# Designing a minibinder against an Arcicella DUF3846 protein

The target was a DUF3846 domain-containing protein from Arcicella, and the sequence used may represent a single domain of it.

Target sequence: MAKKIKALFIDVVKQTVTPIEIKNKFSEYYPLLECQIIEPIYLENSDVIYIDEEGLLCEQEGYFRLKGYPQVYAGHGLVIGTELNKQNEKDDGNCLSTLQDILNLIIFLRPNEVSGDDIEPFFEFIPYN

The binder was a 75-residue minibinder.

Starting sequence: GKKKYYVKVSQGGDPVLIIELEDNIKSFKFPAYDKRGRKRIISLSKKNVKKILEKASEYLDDDHPIIKNIKKLVQ

Computed backbone of the complex, before any changes:
């Protein structure tokens, strides 16, 4: 059953992090992240940052990275917490991270600030059927 | 003939997608299979479509419909 949770929205176009309330289901996350499939970045405090799993393949106006981590991420992020439901199963919940925690962690990047090696995919043509 | 060809996409050494190339390519939107095997439509940048053209051209002749149509798309 979906409920409203407190989250933090990482906007790579505006280069802002803002508190939001959102229902804890993926159908609410996809439009916000402007994607069709998400993947989590796991934080040490049990929060996750959901991102576009395929964002590096698309045209992008913004990127971000996390201090201390080499990976560059494309597009927006959504910081979500983790909690246990009544069946003792993991579910999305209120984020534990504060706005300041995420501002201290995030490095926003414009396209001209990322290396091609950081964001370039590798393509292999399959010549046989 | 009317074969489908495929392009494997990897990032950081990890497979991400398998893109389908069909004879009638008309846009930057391509059918693809994700890591979970689901078929979806993905939008690719012009830069990435040019890279696909380079790789496909190593194996397909310039007269192949896939090559001709991608060239039109990215010119």
């Amino acid at each position: 059953m979906a409920k409203k949770i407190k989250a933090l929205f990482i906007d790579v176009v505006k280069q802002t992090v803002t508190p939001i309330e959102i229902k804890n289901k993926f159908s609410e996350y996809y439009p916000l992240l402007e994607c069709q499939i998400i993947e989590p970045i796991y934080l040490e405090n049990s929060d996750v940052i959901y991102i576009d799993e395929e964002g590096l393949l698309c045209e992008q106006e913004g990127y971000f990275r996390l201090k201390g981590y080499p990976q560059v991420y494309a597009g927006h992020g959504l910081v979500i917490g983790t909690e246990l439901n009544k069946q003792n199963e993991k579910d999305d919940g209120n984020c534990l991270s504060t706005l300041q925690d995420i501002l201290n962690l995030i490095i926003f990047l414009r396209p001209n600030e990322v290396s091609g090696d950081d964001i370039e995919p590798f393509f292999e043509f399959i010549p046989y059927n | 003939g009317k074969k489908k060809y495929y392009v494997k996409v990897s990032q950081g050494g990890d497979p991400v997608l398998i893109i389908e190339l069909e004879d009638n390519i008309k846009s930057f939107k391509f059918p693809a299979y994700d890591k979970r095997g689901r078929k979806r439509i993905i939008s690719l940048s012009k830069k990435n479509v040019k890279k696909i053209l380079e790789k496909a051209s190593e194996y397909l002749d310039d007269d192949h419909p896939i090559i001709k149509n991608i060239k039109k798309l990215v010119q």

The site on the target included a strand running from Phe122 to Phe125 and the loops on either side of it. It also took in a short helix carrying Leu56 and Leu57, the acidic residues Glu39, Glu53 and Glu54, and a loop containing Gln36 and Ile37.

All structures and binding outcomes here were computational predictions, and none was measured experimentally. Each step was applied to the best design so far, called the current lead, and was compared with it.

## The binder's helix, loops and sheet

The first step changed Asn48 to Leu in the binder's first helix. Asn48 had no assignable partners, because the starting design could not be placed reliably on the target. The variant ranked worse. It too lacked a dependable pose, leaving no contacts to explain the decline.

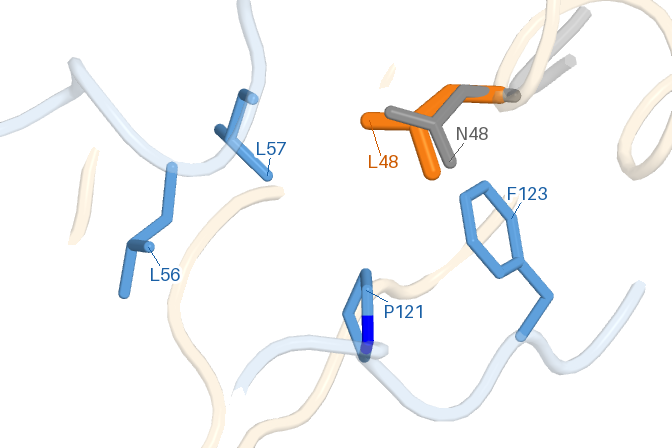
Asn48 to Leu near target Leu56, Leu57, Pro121 and Phe123, with the old side chain gray, the new one orange and target residues blue, as in all close-ups. In every panel, a dashed line is a polar contact in that particular model; some don't hold up in repeat predictions, and the text doesn't count them.

Next came Arg36 to Met, at a binder loop position whose contacts were likewise unknown. The ranking hardly moved, and the starting design remained the current lead. Met36 made no consistent contact with the target, which may be why removing the charge mattered little.

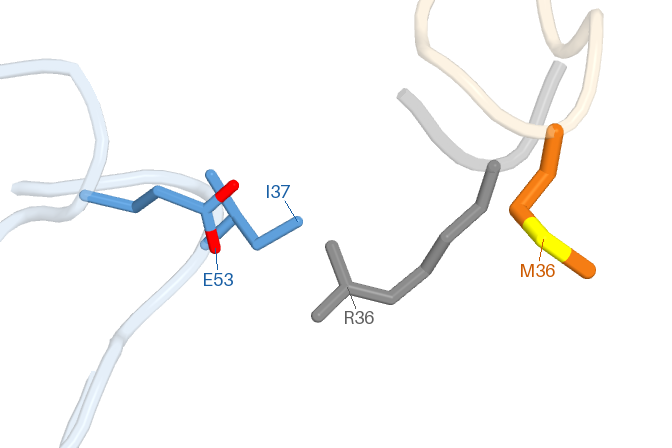
Arg36 to Met, with target Ile37 and Glu53.

Leu17 to Tyr altered the binder's second strand, again with no known contacts to go on. Predicted binding was essentially unchanged, and the replacement was not kept. Tyr17 hydrogen-bonded to target Glu54 and lay against Glu54 and Leu57, but these plausible contacts brought no evident benefit.

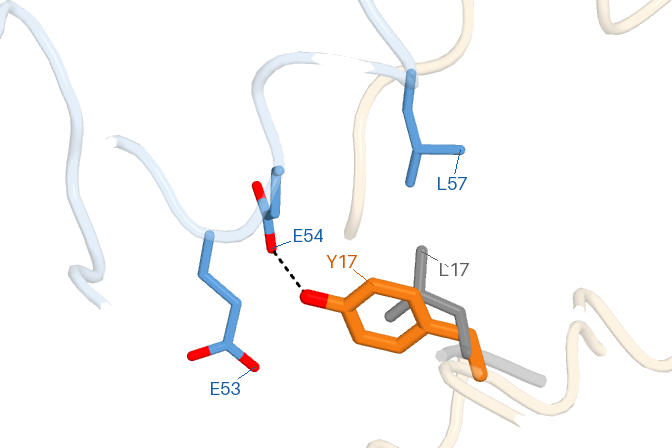
Leu17 to Tyr, with target Glu53, Glu54 and Leu57.

The following step combined Val7 to Ile in the first strand with Lys47 to Arg and Lys51 to Leu in the first helix. None of the old residues had established partners. This design was a better predicted binder and became the current lead, carrying all three replacements forward.

It also had a defined pose. Ile7 rested against target Phe123 and Phe125, Leu51 met Glu120 and Phe123, and Arg47 formed a salt bridge with Glu120. Covering aromatic rings with aliphatic side chains while pairing a nearby charge probably helped seat the binder, although the gain could not be assigned to any one replacement.

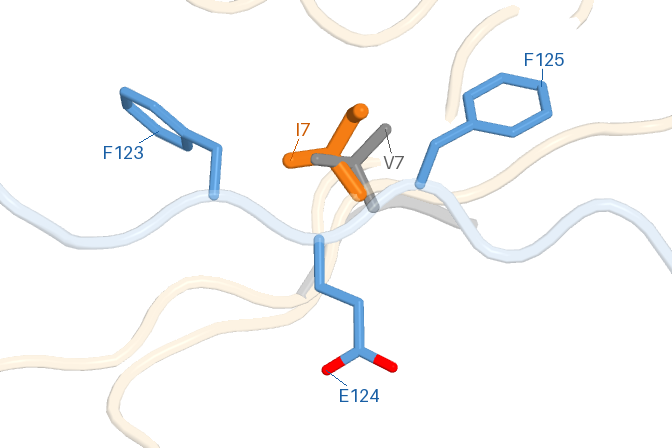
Val7 to Ile, with target Phe123, Glu124 and Phe125.

## The paired strands and neighboring acidic residues

Tyr6 to Arg, Lys8 to Gln and Lys35 to Arg were tested together. Binder Tyr6 and Lys8 had made backbone hydrogen bonds with target Ile126 and Glu124, respectively, pairing the binder's first strand with the target's strand. Tyr6 had also leaned on Ile126, and Lys35, in a loop, had formed a salt bridge with Glu53.

The combination ranked worse and was dropped. The backbone bonds and salt bridge survived, and both Arg6 and Gln8 touched Ile126, so the contacts offered no clear explanation.

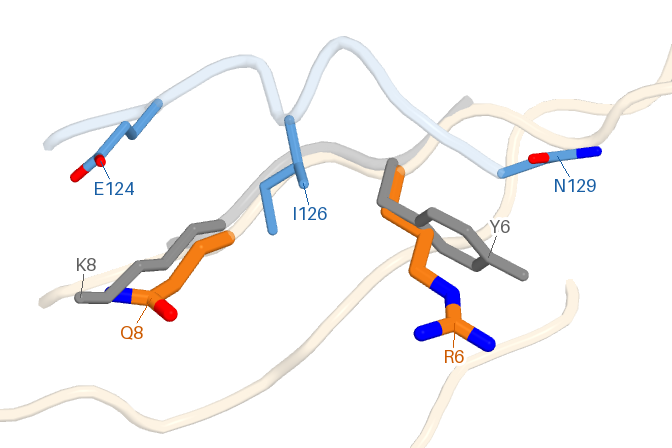
Tyr6 to Arg and Lys8 to Gln, with target Glu124, Ile126 and Asn129.

Another step joined Lys3 to Thr, Arg40 to Asn and Leu51 to Tyr. Lys3 had only grazed target Asn129. Arg40, in the binder's fourth strand, had hydrogen-bonded to Gln36, touched Ile37 and formed a salt bridge with Glu54, while Leu51 had sat against Glu120 and Phe123.

The result was a far poorer predicted binder, with no reliable placement on the target. Asn is too short to reproduce arginine's reach and has no charge, and Tyr may have been too bulky at position 51. Either could have contributed.

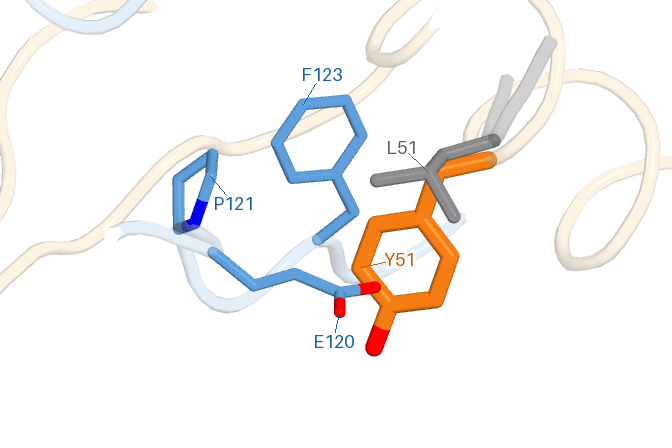
Leu51 to Tyr, with target Glu120, Pro121 and Phe123.

Gln11 to Lys changed a first-strand residue that had lain against target Leu56 and Pro121. The replacement was predicted to stabilize the complex and entered the current lead. Lys11 formed a salt bridge with Glu39 and a hydrogen bond to the backbone of Glu53. Elsewhere, binder Ser10 came to rest on Phe122, and Lys4 lost a backbone hydrogen bond to Asn129. A long, positively charged side chain likely suited this acidic corner better than a neutral amide.

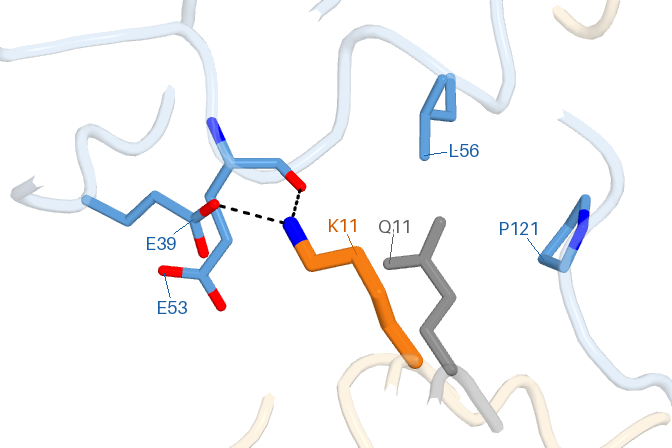
Gln11 to Lys, with target Glu39, Glu53, Leu56 and Pro121.

Its neighbor was then changed, Ser10 to Glu. The serine had touched target Phe122 and shared a backbone hydrogen bond with it. The variant ranked about level with the current lead and was not adopted. Glu10 kept both interactions, although it brought a negative charge close to Glu124. The position probably worked mainly through its backbone, which a different side chain could leave intact.

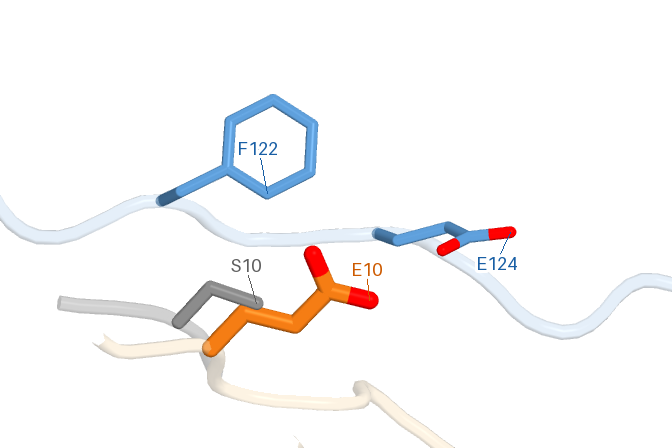
Ser10 to Glu, with target Phe122 and Glu124.

## Around the target's short helix and aromatic strand

Leu44 to Ile reshaped a binder loop residue that had only brushed target Leu57. The design ranked better and took over as the current lead. Ile44 was just as marginal a contact, but binder Leu17 now lay against Leu57, while Ser10 no longer rested on Phe122. A small shift in the binder's own packing may have been responsible, since the direct contact did not explain the gain.

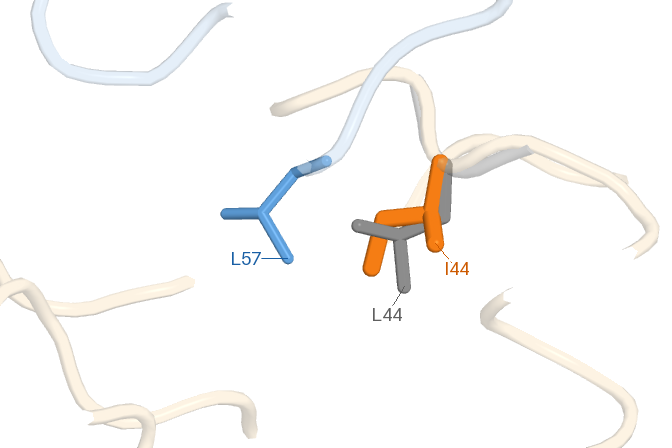
Leu44 to Ile, with target Leu57.

Ser10 to Thr, Val16 to Leu and Lys50 to Arg came as one step. Ser10 had supplied its backbone bond to target Phe122, Val16 in the second strand had skimmed Glu53 and Glu54, and Lys50 in the first helix had no lasting partner on the target.

There was no appreciable change in predicted binding, so the current lead stayed. Thr10 kept the bond and added contact with Phe122, Leu16 settled against Glu53, and Arg50 remained unengaged. Binder Leu17 gained contact with Glu54, but Val9 lost Leu57 and Ile42 lost Glu54. The gains and losses may have offset each other.

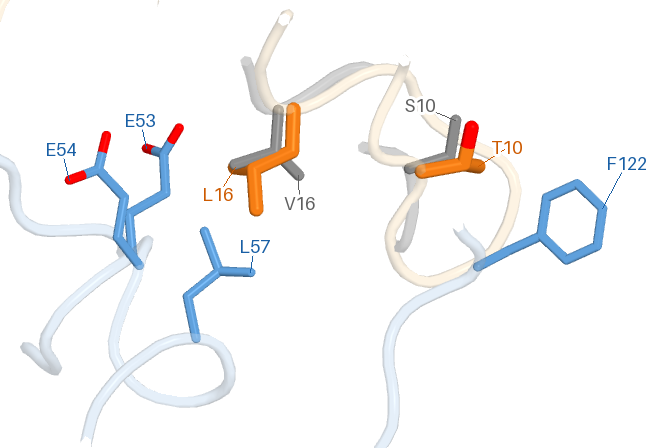
Ser10 to Thr and Val16 to Leu, with target Glu53, Glu54, Leu57 and Phe122.

Tyr59 to His affected a first-helix residue that had covered target Phe125 and Pro127. The two designs ranked much alike, and Tyr was retained. His59 reached only Phe125. Binder Tyr5 picked up Pro127 and Lys4 gained a backbone bond with Tyr128, while Tyr6 lost its side-chain contact with Ile126. Neighboring residues apparently made up for the smaller ring.

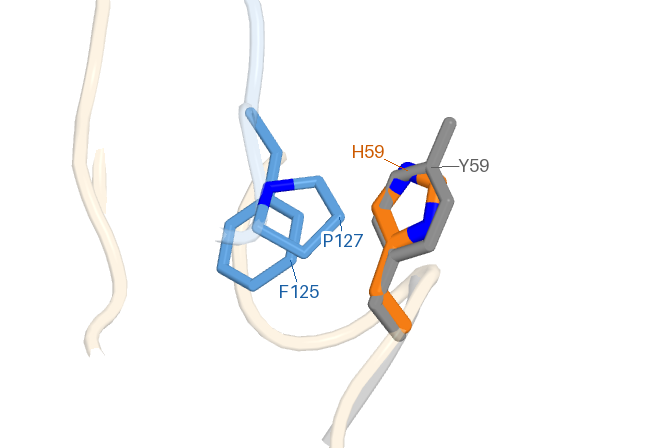
Tyr59 to His, with target Phe125 and Pro127.

Asp34 to Glu lengthened an acidic residue in the binder's third strand that had sat against target Ile37. This was predicted to destabilize the complex severely. Glu34 put its charge near target Glu54. Binder Arg40 lost its hydrogen bond to Gln36 and Lys46 its backbone bond to Glu59, although Tyr5 gained contact with Pro127. The extra methylene probably carried the carboxylate far enough to repel Glu54 and disturb the surrounding polar contacts.

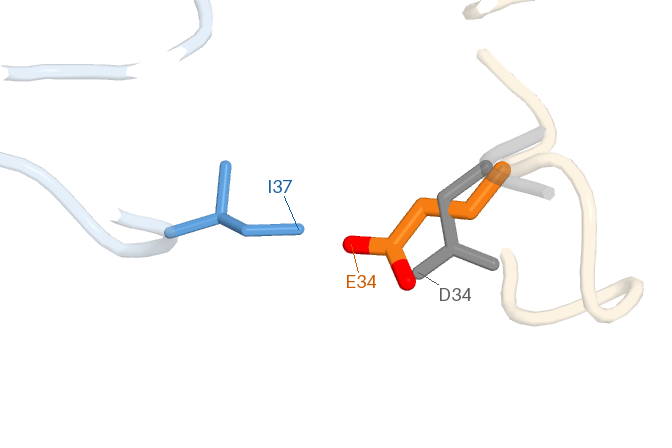
Asp34 to Glu, with target Ile37.

The next step made three replacements: Ile7 to Leu, Ile42 to Leu and Tyr59 to Met. Ile7 had touched target Phe123 and Phe125, Ile42 in the fourth strand had touched Glu54 and Leu57, and Tyr59 had spanned Phe125 and Pro127.

The variant was a poorer predicted binder and was set aside. Leu7 and Met59 reached only Phe125, and Leu42 only Leu57. New contacts appeared from binder Leu17 to Glu54, Ile18 to Ile126 and Asn48 to Leu57, but evidently did not compensate. Shape may have mattered as well as hydrophobicity, though no single replacement could be blamed.

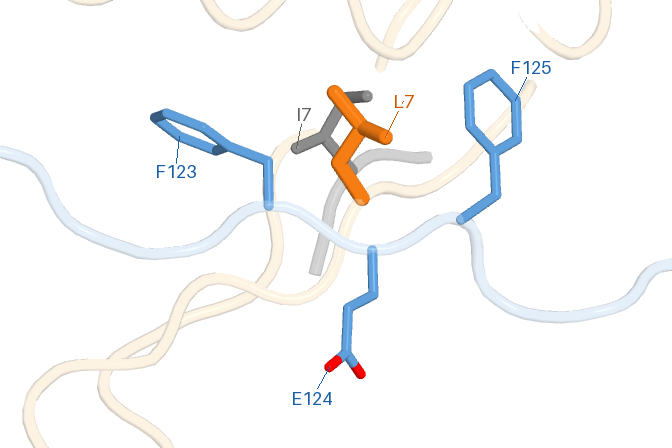
Ile7 to Leu, with target Phe123, Glu124 and Phe125.

## Polar contacts and the first strand's side chains

Arg40 to Gln was tested alone. The arginine had lain along target Gln36 and Ile37, hydrogen-bonding to Gln36 and pairing its charge with Glu54. The design ranked worse. Gln40 made only a hydrogen bond to Glu54, suggesting that a shorter, neutral side chain could not link the two regions as arginine had.

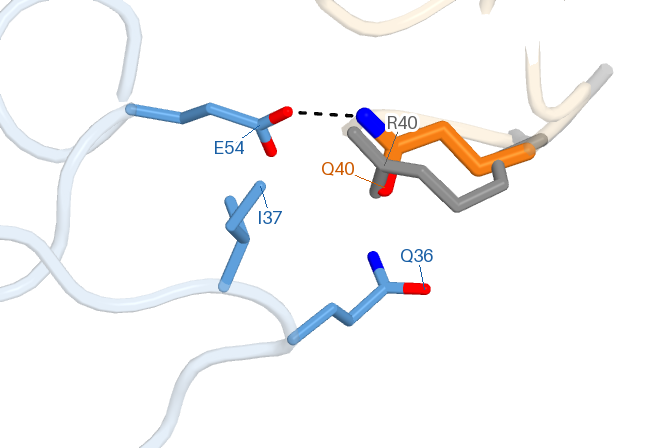
Arg40 to Gln, with target Gln36, Ile37 and Glu54.

Ile7 to Asn replaced the side chain resting on target Phe123 and Phe125. The ranking fell sharply, and the binder no longer had a well-defined position. An amide against these rings would offer little hydrophobic surface and few ways to satisfy its hydrogen bonds, which probably accounted for the loss.

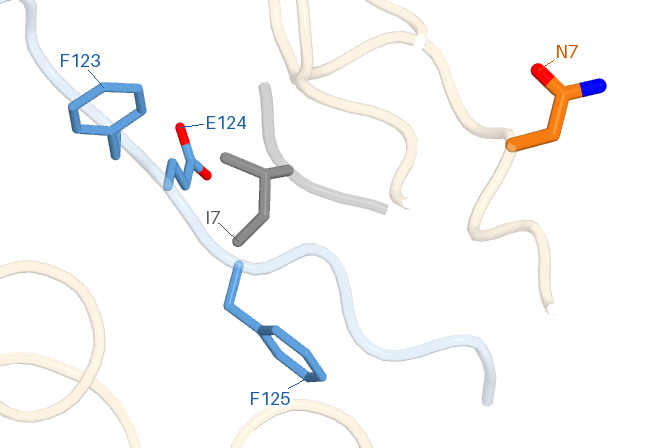
Ile7 to Asn, laid onto the current lead's pose, with target Phe123, Glu124 and Phe125.

Arg40 to Trp returned to the residue linking target Gln36, Ile37 and Glu54. This variant was a much poorer predicted binder and could not be placed with confidence. The rigid, uncharged indole could not form the salt bridge and may have crowded the site. Together with the Gln result, this pointed to a need for both reach and positive charge.

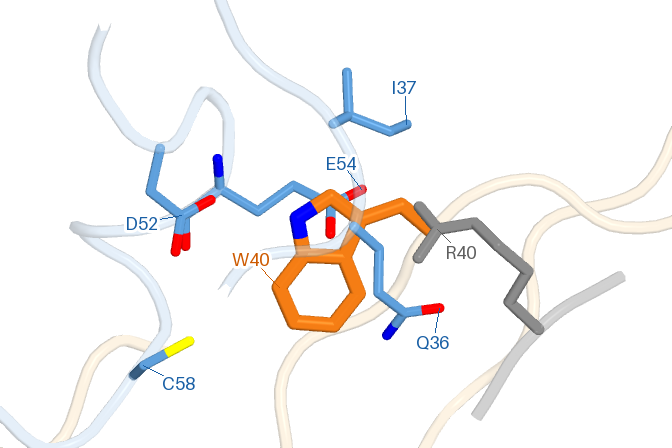
Arg40 to Trp, laid onto the current lead's pose, with target Gln36, Ile37, Asp52, Glu54 and Cys58.

Tyr5 to Leu, Ser10 to Ala and Lys11 to Leu all altered the first strand. Tyr5 had touched target Phe125, and Ser10 had made its backbone bond with Phe122. Lys11 had paired with Glu39, bonded to the Glu53 backbone and lain against Leu56.

The combination ranked far worse. Leu5 contacted Phe125 and Tyr128, Ala10 kept the backbone bond and touched Phe122, and Leu11 met Leu56 and Pro121 without any polar interaction. Binder Lys3 gained contact with Tyr128 and Asn48 with Pro121, which Val9 lost. Removing the lysine's charge was a likely contributor, given the earlier gain from Gln11 to Lys, but its share was not isolated.

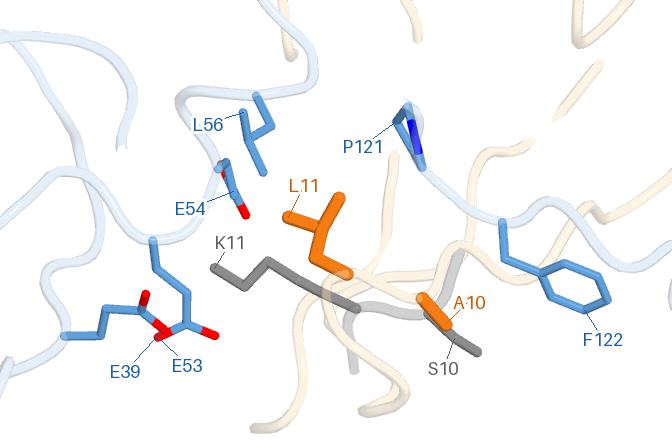
Lys11 to Leu and Ser10 to Ala, with target Glu39, Glu53, Glu54, Leu56, Pro121 and Phe122.

Tyr6 to Phe removed the hydroxyl from a residue that had been backbone-paired with target Ile126 and had touched Ile126 and Tyr128. Predicted binding stayed about the same, and the current lead was kept. Phe6 preserved the backbone bond but lost the side-chain contacts, while binder Tyr5 gained Pro127. The hydroxyl appeared to be dispensable.

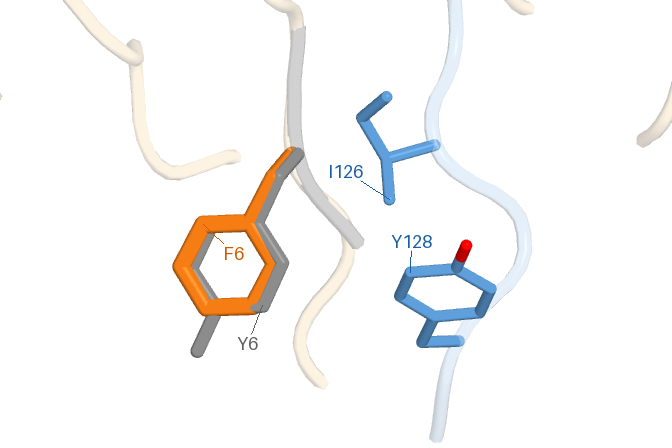
Tyr6 to Phe, with target Ile126 and Tyr128.

Tyr5 to Phe, Ile7 to Thr and Ser10 to Asn were made together. Tyr5 had rested on target Phe125, Ile7 on Phe123 and Phe125, and Ser10 had been backbone-paired with Phe122. The step was predicted to destabilize the complex greatly, and no trustworthy pose emerged. A polar residue at position 7 was the leading suspect, in keeping with the Asn7 result, although the other replacements may have contributed.

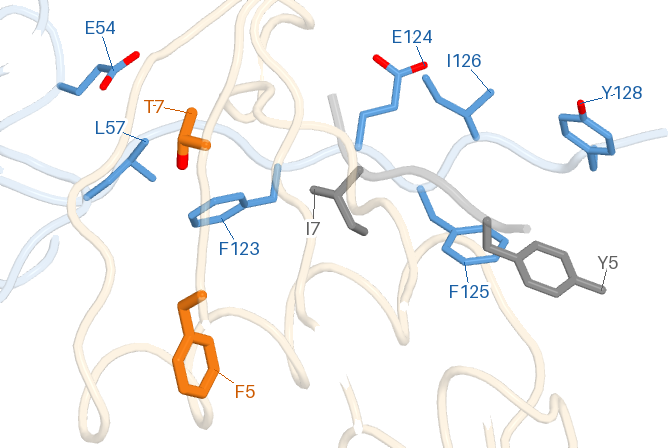
Ile7 to Thr and Tyr5 to Phe, laid onto the current lead's pose, with target Glu54, Leu57, Phe123, Glu124, Phe125, Ile126 and Tyr128.

## The resulting interface

The best design overall carried Val7 to Ile, Gln11 to Lys, Leu44 to Ile, Lys47 to Arg and Lys51 to Leu. It ranked far better than the starting design and had a confidently predicted interface.

Final sequence: GKKKYYIKVSKGGDPVLIIELEDNIKSFKFPAYDKRGRKRIISISKRNVKLILEKASEYLDDDHPIIKNIKKLVQ

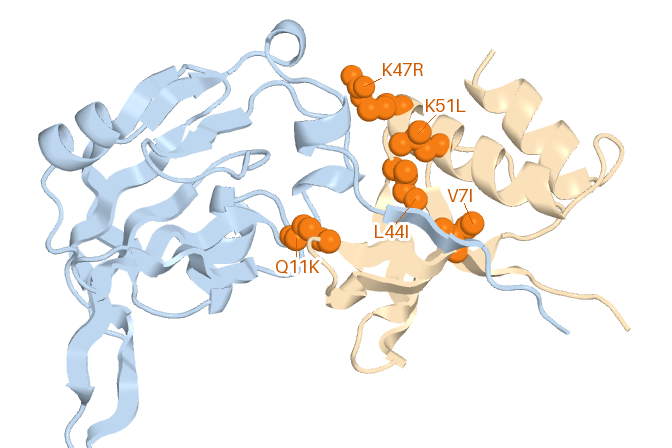
The whole final complex, with the target pale blue, the binder pale orange and side chains that differ from the start shown as orange spheres.

The predictions favored a binder that paired a strand with the target's and covered the adjacent hydrophobic surface. Binder positions 6, 8 and 10 supplied backbone bonds to target Ile126, Glu124 and Phe122, with some side-chain freedom at 6 and 10. Ile7, Val9, Leu51 and Ile52 gathered around target Phe123, while Tyr5, Ile7, Ala56, Tyr59 and Leu60 covered Phe125. Position 7 was best served by a branched hydrophobic residue, with Ile the preferred choice among those tried. Binder Val9, Leu17 and Ile42 met target Leu57, and Ser45 and Asn48 hydrogen-bonded to its backbone. Ile was favored over Leu at 44, perhaps indirectly.

Around this core, the predictions favored long, positive side chains facing the target's glutamates: Lys11 for Glu39 and Arg40 for Glu54, with Arg47 for Glu120 supported only as part of a combined step. They argued against polar residues at position 7, neutral replacements at 11 or 40, and lengthening Asp34 to Glu, which brought a negative charge close to target Glu54.